# Shaping a nanobody against a bacterial acetyltransferase

The starting design was a 124-residue nanobody set against a putative ribosomal protein N-acetyltransferase from Bacillales. All structures and shifts in binding described here were computed, not measured.

Target sequence: MQKFAAGNGFEAGIWHRGQLAGVIGIHYIDRVNRKTSIGYWLGESFQGMGLMTKACKACIDYLLVEQGMNRVEIRCAVENQRSRAIPERLGFTNEGTIRDAEWLYDHFVDHVVYGMLAREWKKCE

Starting nanobody: EVQLLESGGGEVQPGGSLRLSCAASGFVSSLDAMSWYRQAPGKQREWVSTIAVFGPTEYAESVKGRFTISRDNAKNTLYLQMSSLRAEDTAVYYCATDWWTIDRYGKITTYSYWGQGTLVTVKP

Predicted starting complex, target first:
Amino acid sequence: MQKFAAGNGFEAGIWHRGQLAGVIGIHYIDRVNRKTSIGYWLGESFQGMGLMTKACKACIDYLLVEQGMNRVEIRCAVENQRSRAIPERLGFTNEGTIRDAEWLYDHFVDHVVYGMLAREWKKCE
Amino acid sequence: EVQLLESGGGEVQPGGSLRLSCAASGFVSSLDAMSWYRQAPGKQREWVSTIAVFGPTEYAESVKGRFTISRDNAKNTLYLQMSSLRAEDTAVYYCATDWWTIDRYGKITTYSYWGQGTLVTVKP
Repeated sequence: MQKFAAGNGFEAGIWHRGQLAGVIGIHYIDRVNRKTSIGYWLGESFQGMGLMTKACKACIDYLLVEQGMNRVEIRCAVENQRSRAIPERLGFTNEGTIRDAEWLYDHFVDHVVYGMLAREWKKCE
Repeated sequence: EVQLLESGGGEVQPGGSLRLSCAASGFVSSLDAMSWYRQAPGKQREWVSTIAVFGPTEYAESVKGRFTISRDNAKNTLYLQMSSLRAEDTAVYYCATDWWTIDRYGKITTYSYWGQGTLVTVKP
């Protein structure tokens, strides 16, 4: 997998016992405004939300602590409660809903936007 | 093409330590996850440990607290530090990496690459 290019995202696997459970991706890096967005895919081999939550936490640590970003965004379809549980569990702020944000197969879906700021992230006291 | 070369196996007394290495070469600018597996005589290959880009480092229950997996990205080298070795740890140890791709339709395909293995023998 190719890692960061200027403004390009990348994807990493989420592994459990040597098996691919899911995928987490960084959609973009905006170095001027020090903000980024992550997304994740829940593969059929994924065995519970605990693994994805841990992977997201590690990715956010990397972005906010190691890479010096100020803000991480997660956007979820409003109806996707499994996806929404992750930013909610991690303490993200619900920043509102974007109507008709995505055409999904045969209809539009709304997205909820979750945001986390570096000063809010409690990796190390 | 990725090539994996294990080293560091050998004979050791019970309670002893060994460090296994796996040098990755070929087109390896970035590896997503690397794992150790082992196969004892007459047994199926079993998973030992995995280190990935994100998420926790994982260990099989039988080796937790005794083995430590690590990776040196600058050298493209995977390590397994083994301590408190027991007779049941005798096996051929394999380094493995899985690559994956996702197509424009969201389909994920996984590829596995394996080393030739290195023998670890824990003496009686």

Residues are numbered sequentially along each chain, not by an antibody scheme.

The nanobody lay across the target's strands. Its Ala33, Ala52, Asp98 and Trp100 gathered around the target's Trp15, while its Phe54 reached between a strand and a helix. The nanobody's Asp32 and Glu58 supplied hydrogen bonds, and its framework Trp47 rested on a target loop.

Each trial was built on, and compared with, the best design up to that point, called the reference.

## 1. Phenylalanine in place of Glu58

Phenylalanine in place of Glu58, in CDR2, was predicted to reduce affinity. The glutamate had leaned on the target's His16, hydrogen-bonding to it and to the backbone of Arg17. A phenyl ring cannot make those bonds, a likely reason the variant could not be placed reliably.

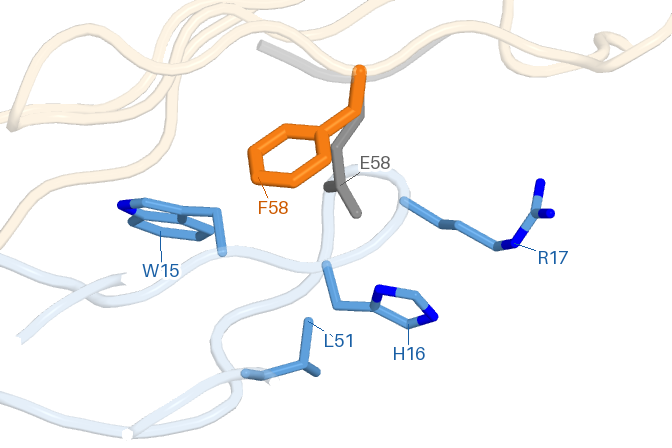
Phenylalanine (orange) in place of Glu58 (gray), overlaid on the earlier pose, with target Trp15, His16 and Arg17 (blue). Throughout, dashed lines are the polar contacts of just the one model drawn; the description keeps to bonds found in a majority of the models.

## 2. Aspartate in place of Ala33

Next came aspartate in place of Ala33, in CDR1, which worsened predicted binding. The alanine's methyl group had sat against the target's Trp15. No dependable pose emerged, but a larger, charged group was probably costly to bury against that ring.

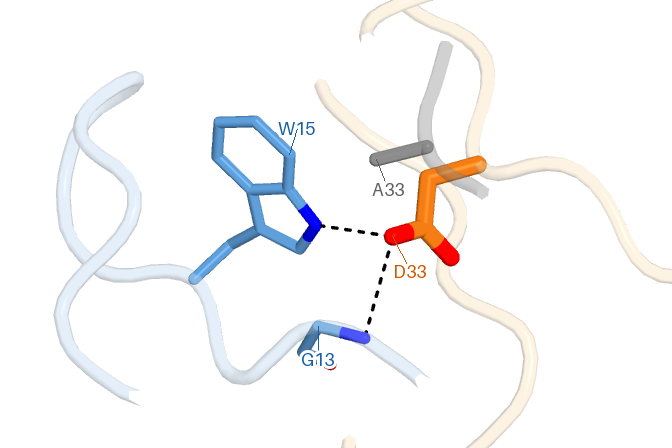
Aspartate in place of Ala33, with target Gly13 and Trp15.

## 3. Arginine in place of Asp32

With arginine in place of Asp32, also in CDR1, modelled binding was worse. The aspartate had touched the target's Ala12 and hydrogen-bonded to its Trp15 and Gly13 backbone. The variant's placement was uncertain, plausibly because a long hydrogen-bond donor could not stand in for a short acceptor.

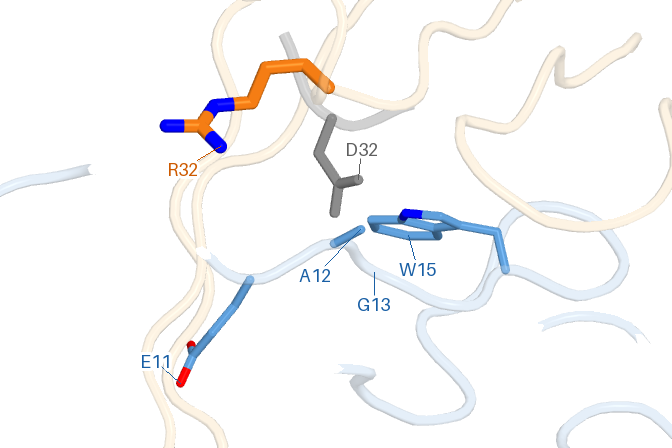
Arginine in place of Asp32, with target Glu11, Ala12, Gly13 and Trp15.

## 4. Tyrosine in place of Phe54

Tyrosine in place of Phe54, in CDR2, lowered the computed affinity. The phenylalanine had occupied a largely nonpolar pocket formed by the target's Phe10, Ala12, Ala58, Cys59 and Tyr62. Tyrosine adds only a hydroxyl, which may have lacked room or a polar partner there, though no trustworthy pose was available to show it.

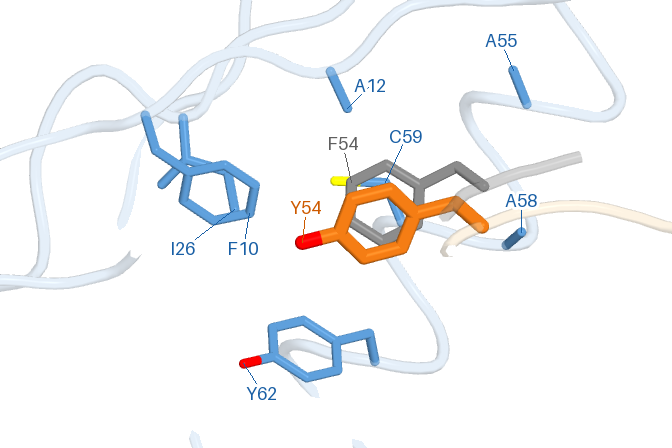
Tyrosine in place of Phe54, overlaid on the earlier pose, with target Phe10, Ala12, Ala58, Cys59 and Tyr62.

## 5. Leucine in place of Asp98

Consider leucine in place of Asp98, in CDR3, which improved predicted binding. The aspartate had pressed against the target's Trp15, and leucine kept that contact while reaching Gly18. The nanobody's Thr110 also met the target's Trp15, as its Ala52 eased away. A hydrocarbon side chain probably suited the ring better because no charge had to be stripped of water. This variant became the reference.

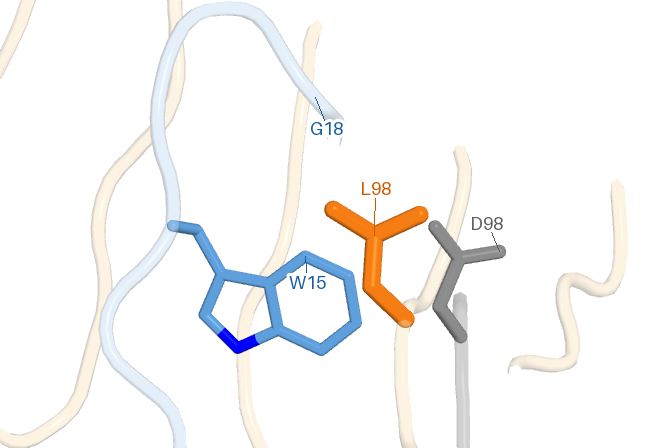
Leucine in place of Asp98, with target Trp15 and Gly18.

## 6. Isoleucine in place of Ala52

With isoleucine in place of Ala52, in CDR2, binding was expected to be worse. The alanine had only grazed the target's Gly13 and Trp15, whereas isoleucine settled against Trp15. However, the nanobody's Phe54 lost a contact with target Ile24, and its Pro56 lost one with target Lys54. The added bulk may have displaced the rest of the loop.

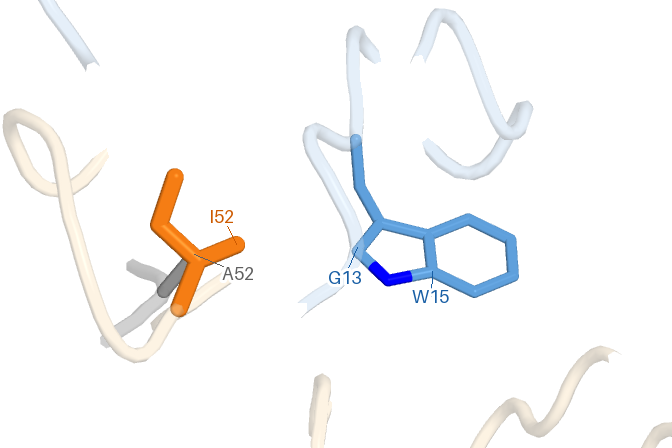
Isoleucine in place of Ala52, with target Gly13 and Trp15.

## 7. Leucine in place of Asp32, tyrosine in place of Phe54

Leucine in place of Asp32, together with tyrosine in place of Phe54, was predicted to reduce affinity sharply. Leucine could not reproduce the aspartate's hydrogen bonds to the target's Gly13 and Trp15, and tyrosine again added a hydroxyl to the pocket-filling ring. No credible pose was found. Both changes may have hurt, but the leucine was never tried alone.

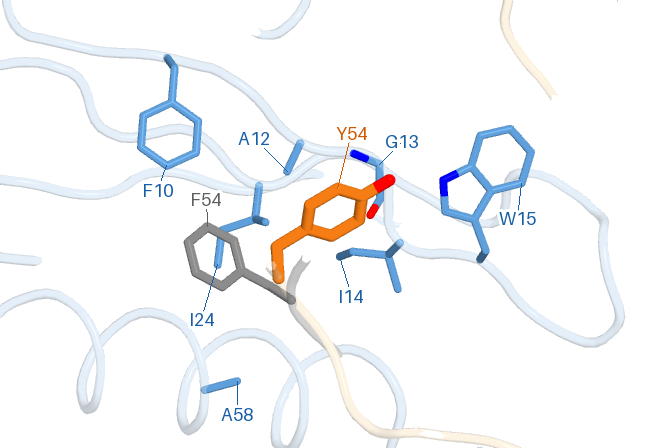
Tyrosine in place of Phe54, overlaid on the earlier pose, with target Phe10, Ala12, Ile24 and Ala58.

## 8. Threonine in place of Trp99

Then came threonine in place of Trp99, in CDR3, which left predicted binding about the same. Both side chains merely brushed the target's Trp15, so there seemed to be little to lose or gain. The reference kept its tryptophan.

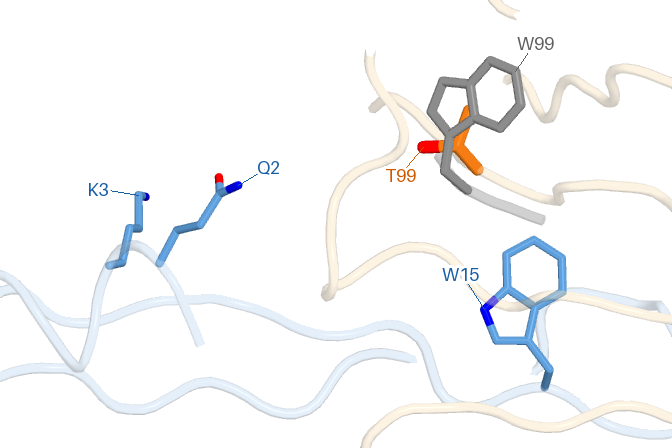
Threonine in place of Trp99, with target Gln2, Lys3 and Trp15.

## 9. Arginine in place of Ile102

With arginine in place of Ile102, in CDR3, computed binding was better. The isoleucine had scarcely reached the target's Met1, while arginine formed a salt bridge with its Glu11. Elsewhere, the nanobody's Trp100 gained contact with target Trp15, and its Val53 lost contact with target Ala12. Giving an underused position a charge partner likely explained the gain, and the arginine was carried forward.

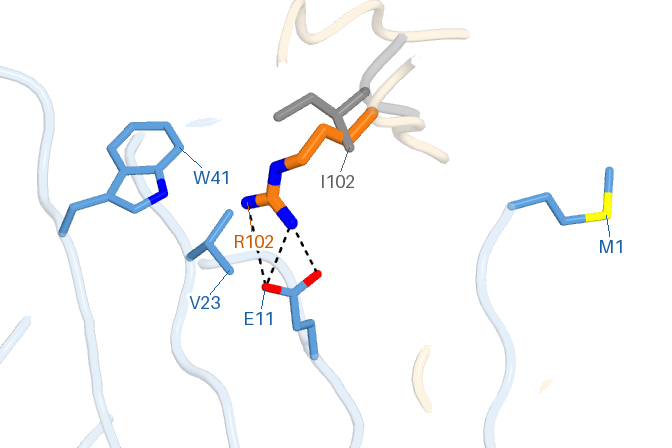
Arginine in place of Ile102, with target Met1, Glu11, Val23 and Trp41.

## 10. Threonine in place of Trp99

Threonine in place of Trp99, now alongside the nanobody's Arg102, was predicted to enhance affinity. In this reference the tryptophan had rested on the target's Met1, and threonine only skimmed its Trp15. Those contacts do not explain the gain, but the contrast with trial 8 suggests that a change can depend on its background. The threonine was kept.

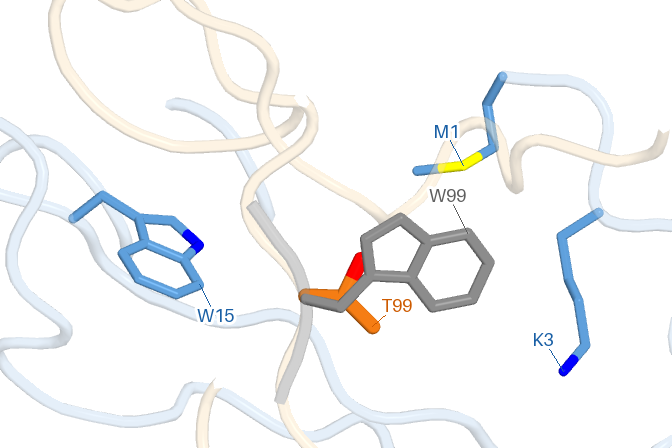
Threonine in place of Trp99, with target Met1, Lys3 and Trp15.

## 11. Asparagine in place of Leu31

Consider asparagine in place of Leu31, in CDR1, which weakened modelled binding. Leucine had lain against the target's Met1 and Phe10, and asparagine retained only Phe10. A polar amide may have been a poor match for these greasy neighbors.

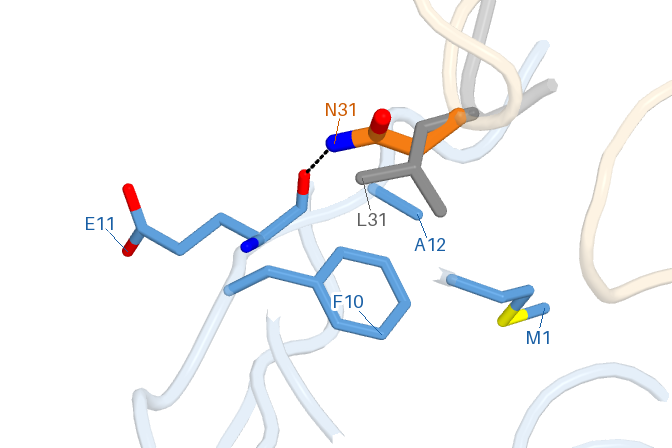
Asparagine in place of Leu31, with target Met1, Phe10, Glu11 and Ala12.

## 12. Arginine in place of Leu31

With arginine in place of Leu31, predicted binding was worse. Arginine kept contact with the target's Phe10, lost its Met1 and added a hydrogen bond to its Glu11 backbone. That bond apparently did not repay the cost of putting a charge in nonpolar surroundings.

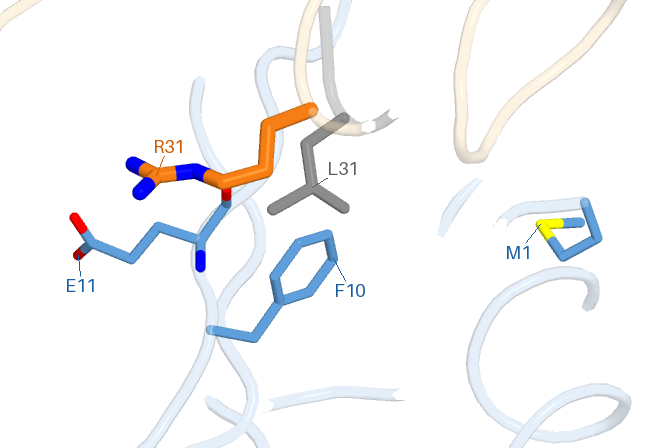
Arginine in place of Leu31, with target Met1, Phe10 and Glu11.

## 13. Isoleucine in place of Leu31

Isoleucine in place of Leu31 was roughly neutral for computed affinity. It gave up the target's Met1 and Phe10 and found no lasting contact of its own. Meanwhile, the nanobody's Asp32 regained hydrogen bonds to target Gly13 and Trp15, and its Val53 returned to target Ala12. These gains may have offset the loss, so direct contact from this position did not appear essential. Leucine stayed in the reference.

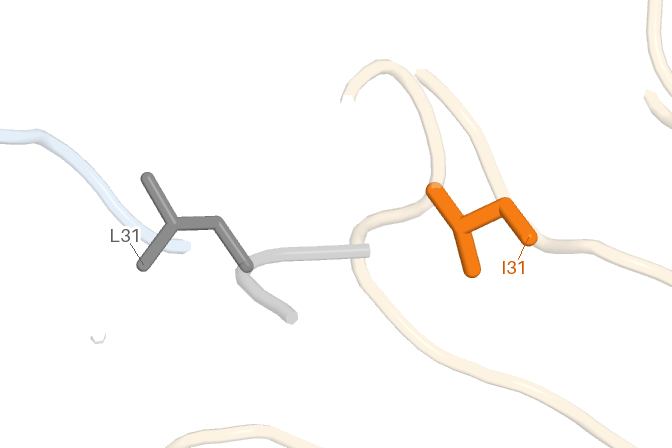
Isoleucine in place of Leu31, with the old binder overlaid on the new pose and no target residue near enough to draw.

## 14. Threonine in place of Trp100

Next was threonine in place of Trp100, in CDR3, which worsened predicted binding. The tryptophan had spread across the target's Glu11, Ala12, Gly13, Trp15, Leu20 and Val23, whereas threonine offered just a hydrogen bond to the Gly13 backbone. The nanobody's Asp32 gained contacts with target Ala12 and Gly13, but its Leu31 and Leu98 let go of target Phe10 and Gly18, respectively. Threonine was probably too small to cover this broad patch.

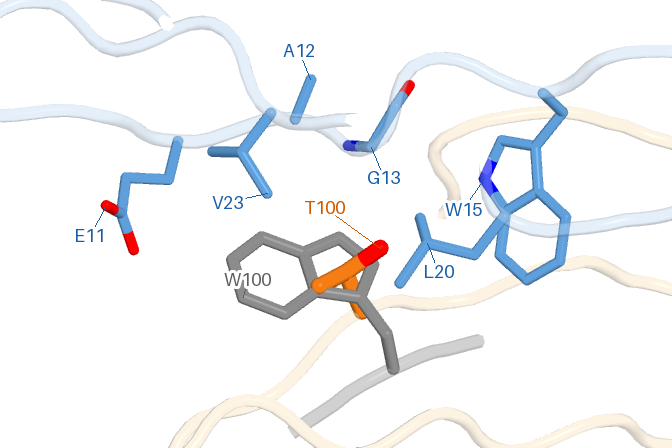
Threonine in place of Trp100, with target Glu11, Ala12, Gly13, Trp15, Leu20 and Val23.

## 15. Tryptophan in place of Val53

With tryptophan in place of Val53, in CDR2, modelled binding was worse. Valine had made only glancing contact with the target's Ala12, while tryptophan lay against Tyr62 on the target's helix. The contacts leave the decline unexplained.

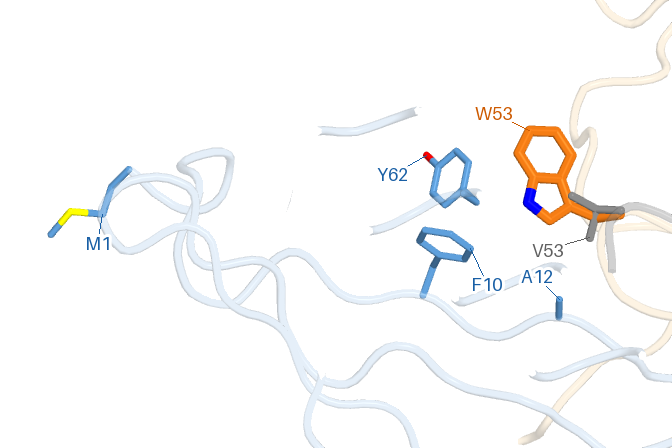
Tryptophan in place of Val53, with target Met1, Phe10, Ala12 and Tyr62.

## 16. Leucine in place of Pro56, phenylalanine in place of Trp100

Leucine in place of Pro56, in CDR2, combined with phenylalanine in place of Trp100, in CDR3, was predicted to enhance affinity. Proline had touched only the target's Lys54, and leucine extended along that helix to Ala55 and Ala58. Phenylalanine covered the tryptophan's old patch apart from target Trp15.

The backbone of the nanobody's Thr57 gained a hydrogen bond to target Lys54, and its Val53 met target Ala12, although its Phe54 lost target Ala12 and Ile24. Fuller coverage of the helix with an aromatic ring still on the strands may explain the result, but neither change was tried alone. Both were kept.

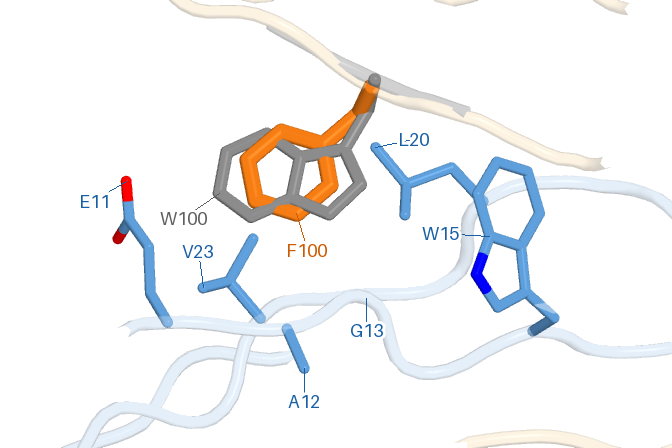
Phenylalanine in place of Trp100, with target Glu11, Ala12, Gly13, Trp15, Leu20 and Val23.

## The final design

The best design was the one from trial 16, carrying Leu56, Leu98, Thr99, Phe100 and Arg102. Its predicted binding was far better than that of the start, and its interface was modelled with confidence.

Final nanobody: EVQLLESGGGEVQPGGSLRLSCAASGFVSSLDAMSWYRQAPGKQREWVSTIAVFGLTEYAESVKGRFTISRDNAKNTLYLQMSSLRAEDTAVYYCATLTFTRDRYGKITTYSYWGQGTLVTVKP

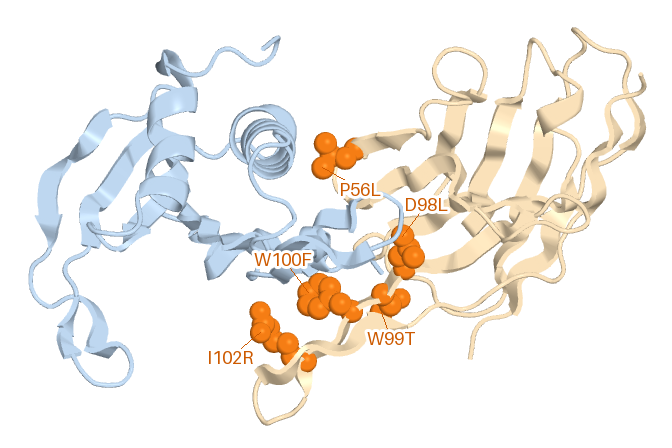
The final complex, with the target in pale blue, the nanobody in pale orange and the side chains that differ from the start as orange spheres.

## What this target wants from a binder

The predictions favor nonpolar side chains over the target's strands and neighboring helix. Around the target's Trp15, that means small residues at binder positions 33 and 52, and leucine rather than aspartate at 98. Binder position 100 favors an aromatic ring to span the strands, and 54 favors phenylalanine in the pocket by target Phe10 and Tyr62. Leucine at binder position 56 covers the helix, though it was assessed only together with the nanobody's Phe100.

Charges are favored where they have partners: the binder's Glu58 with target His16 and the Arg17 backbone, and its Arg102 with target Glu11. The binder's Asp32 also looks worth keeping, although its hydrogen bonds came and went. Threonine at binder position 99 helped in only one of two backgrounds.

On the binder, the predictions argue against polar or charged residues at 31, aspartate at 33, much more bulk at 52 or 53, a hydroxyl on the ring at 54 and a small side chain at 100. A new contact alone was no guarantee, since several variants gained one and were still predicted to bind less well.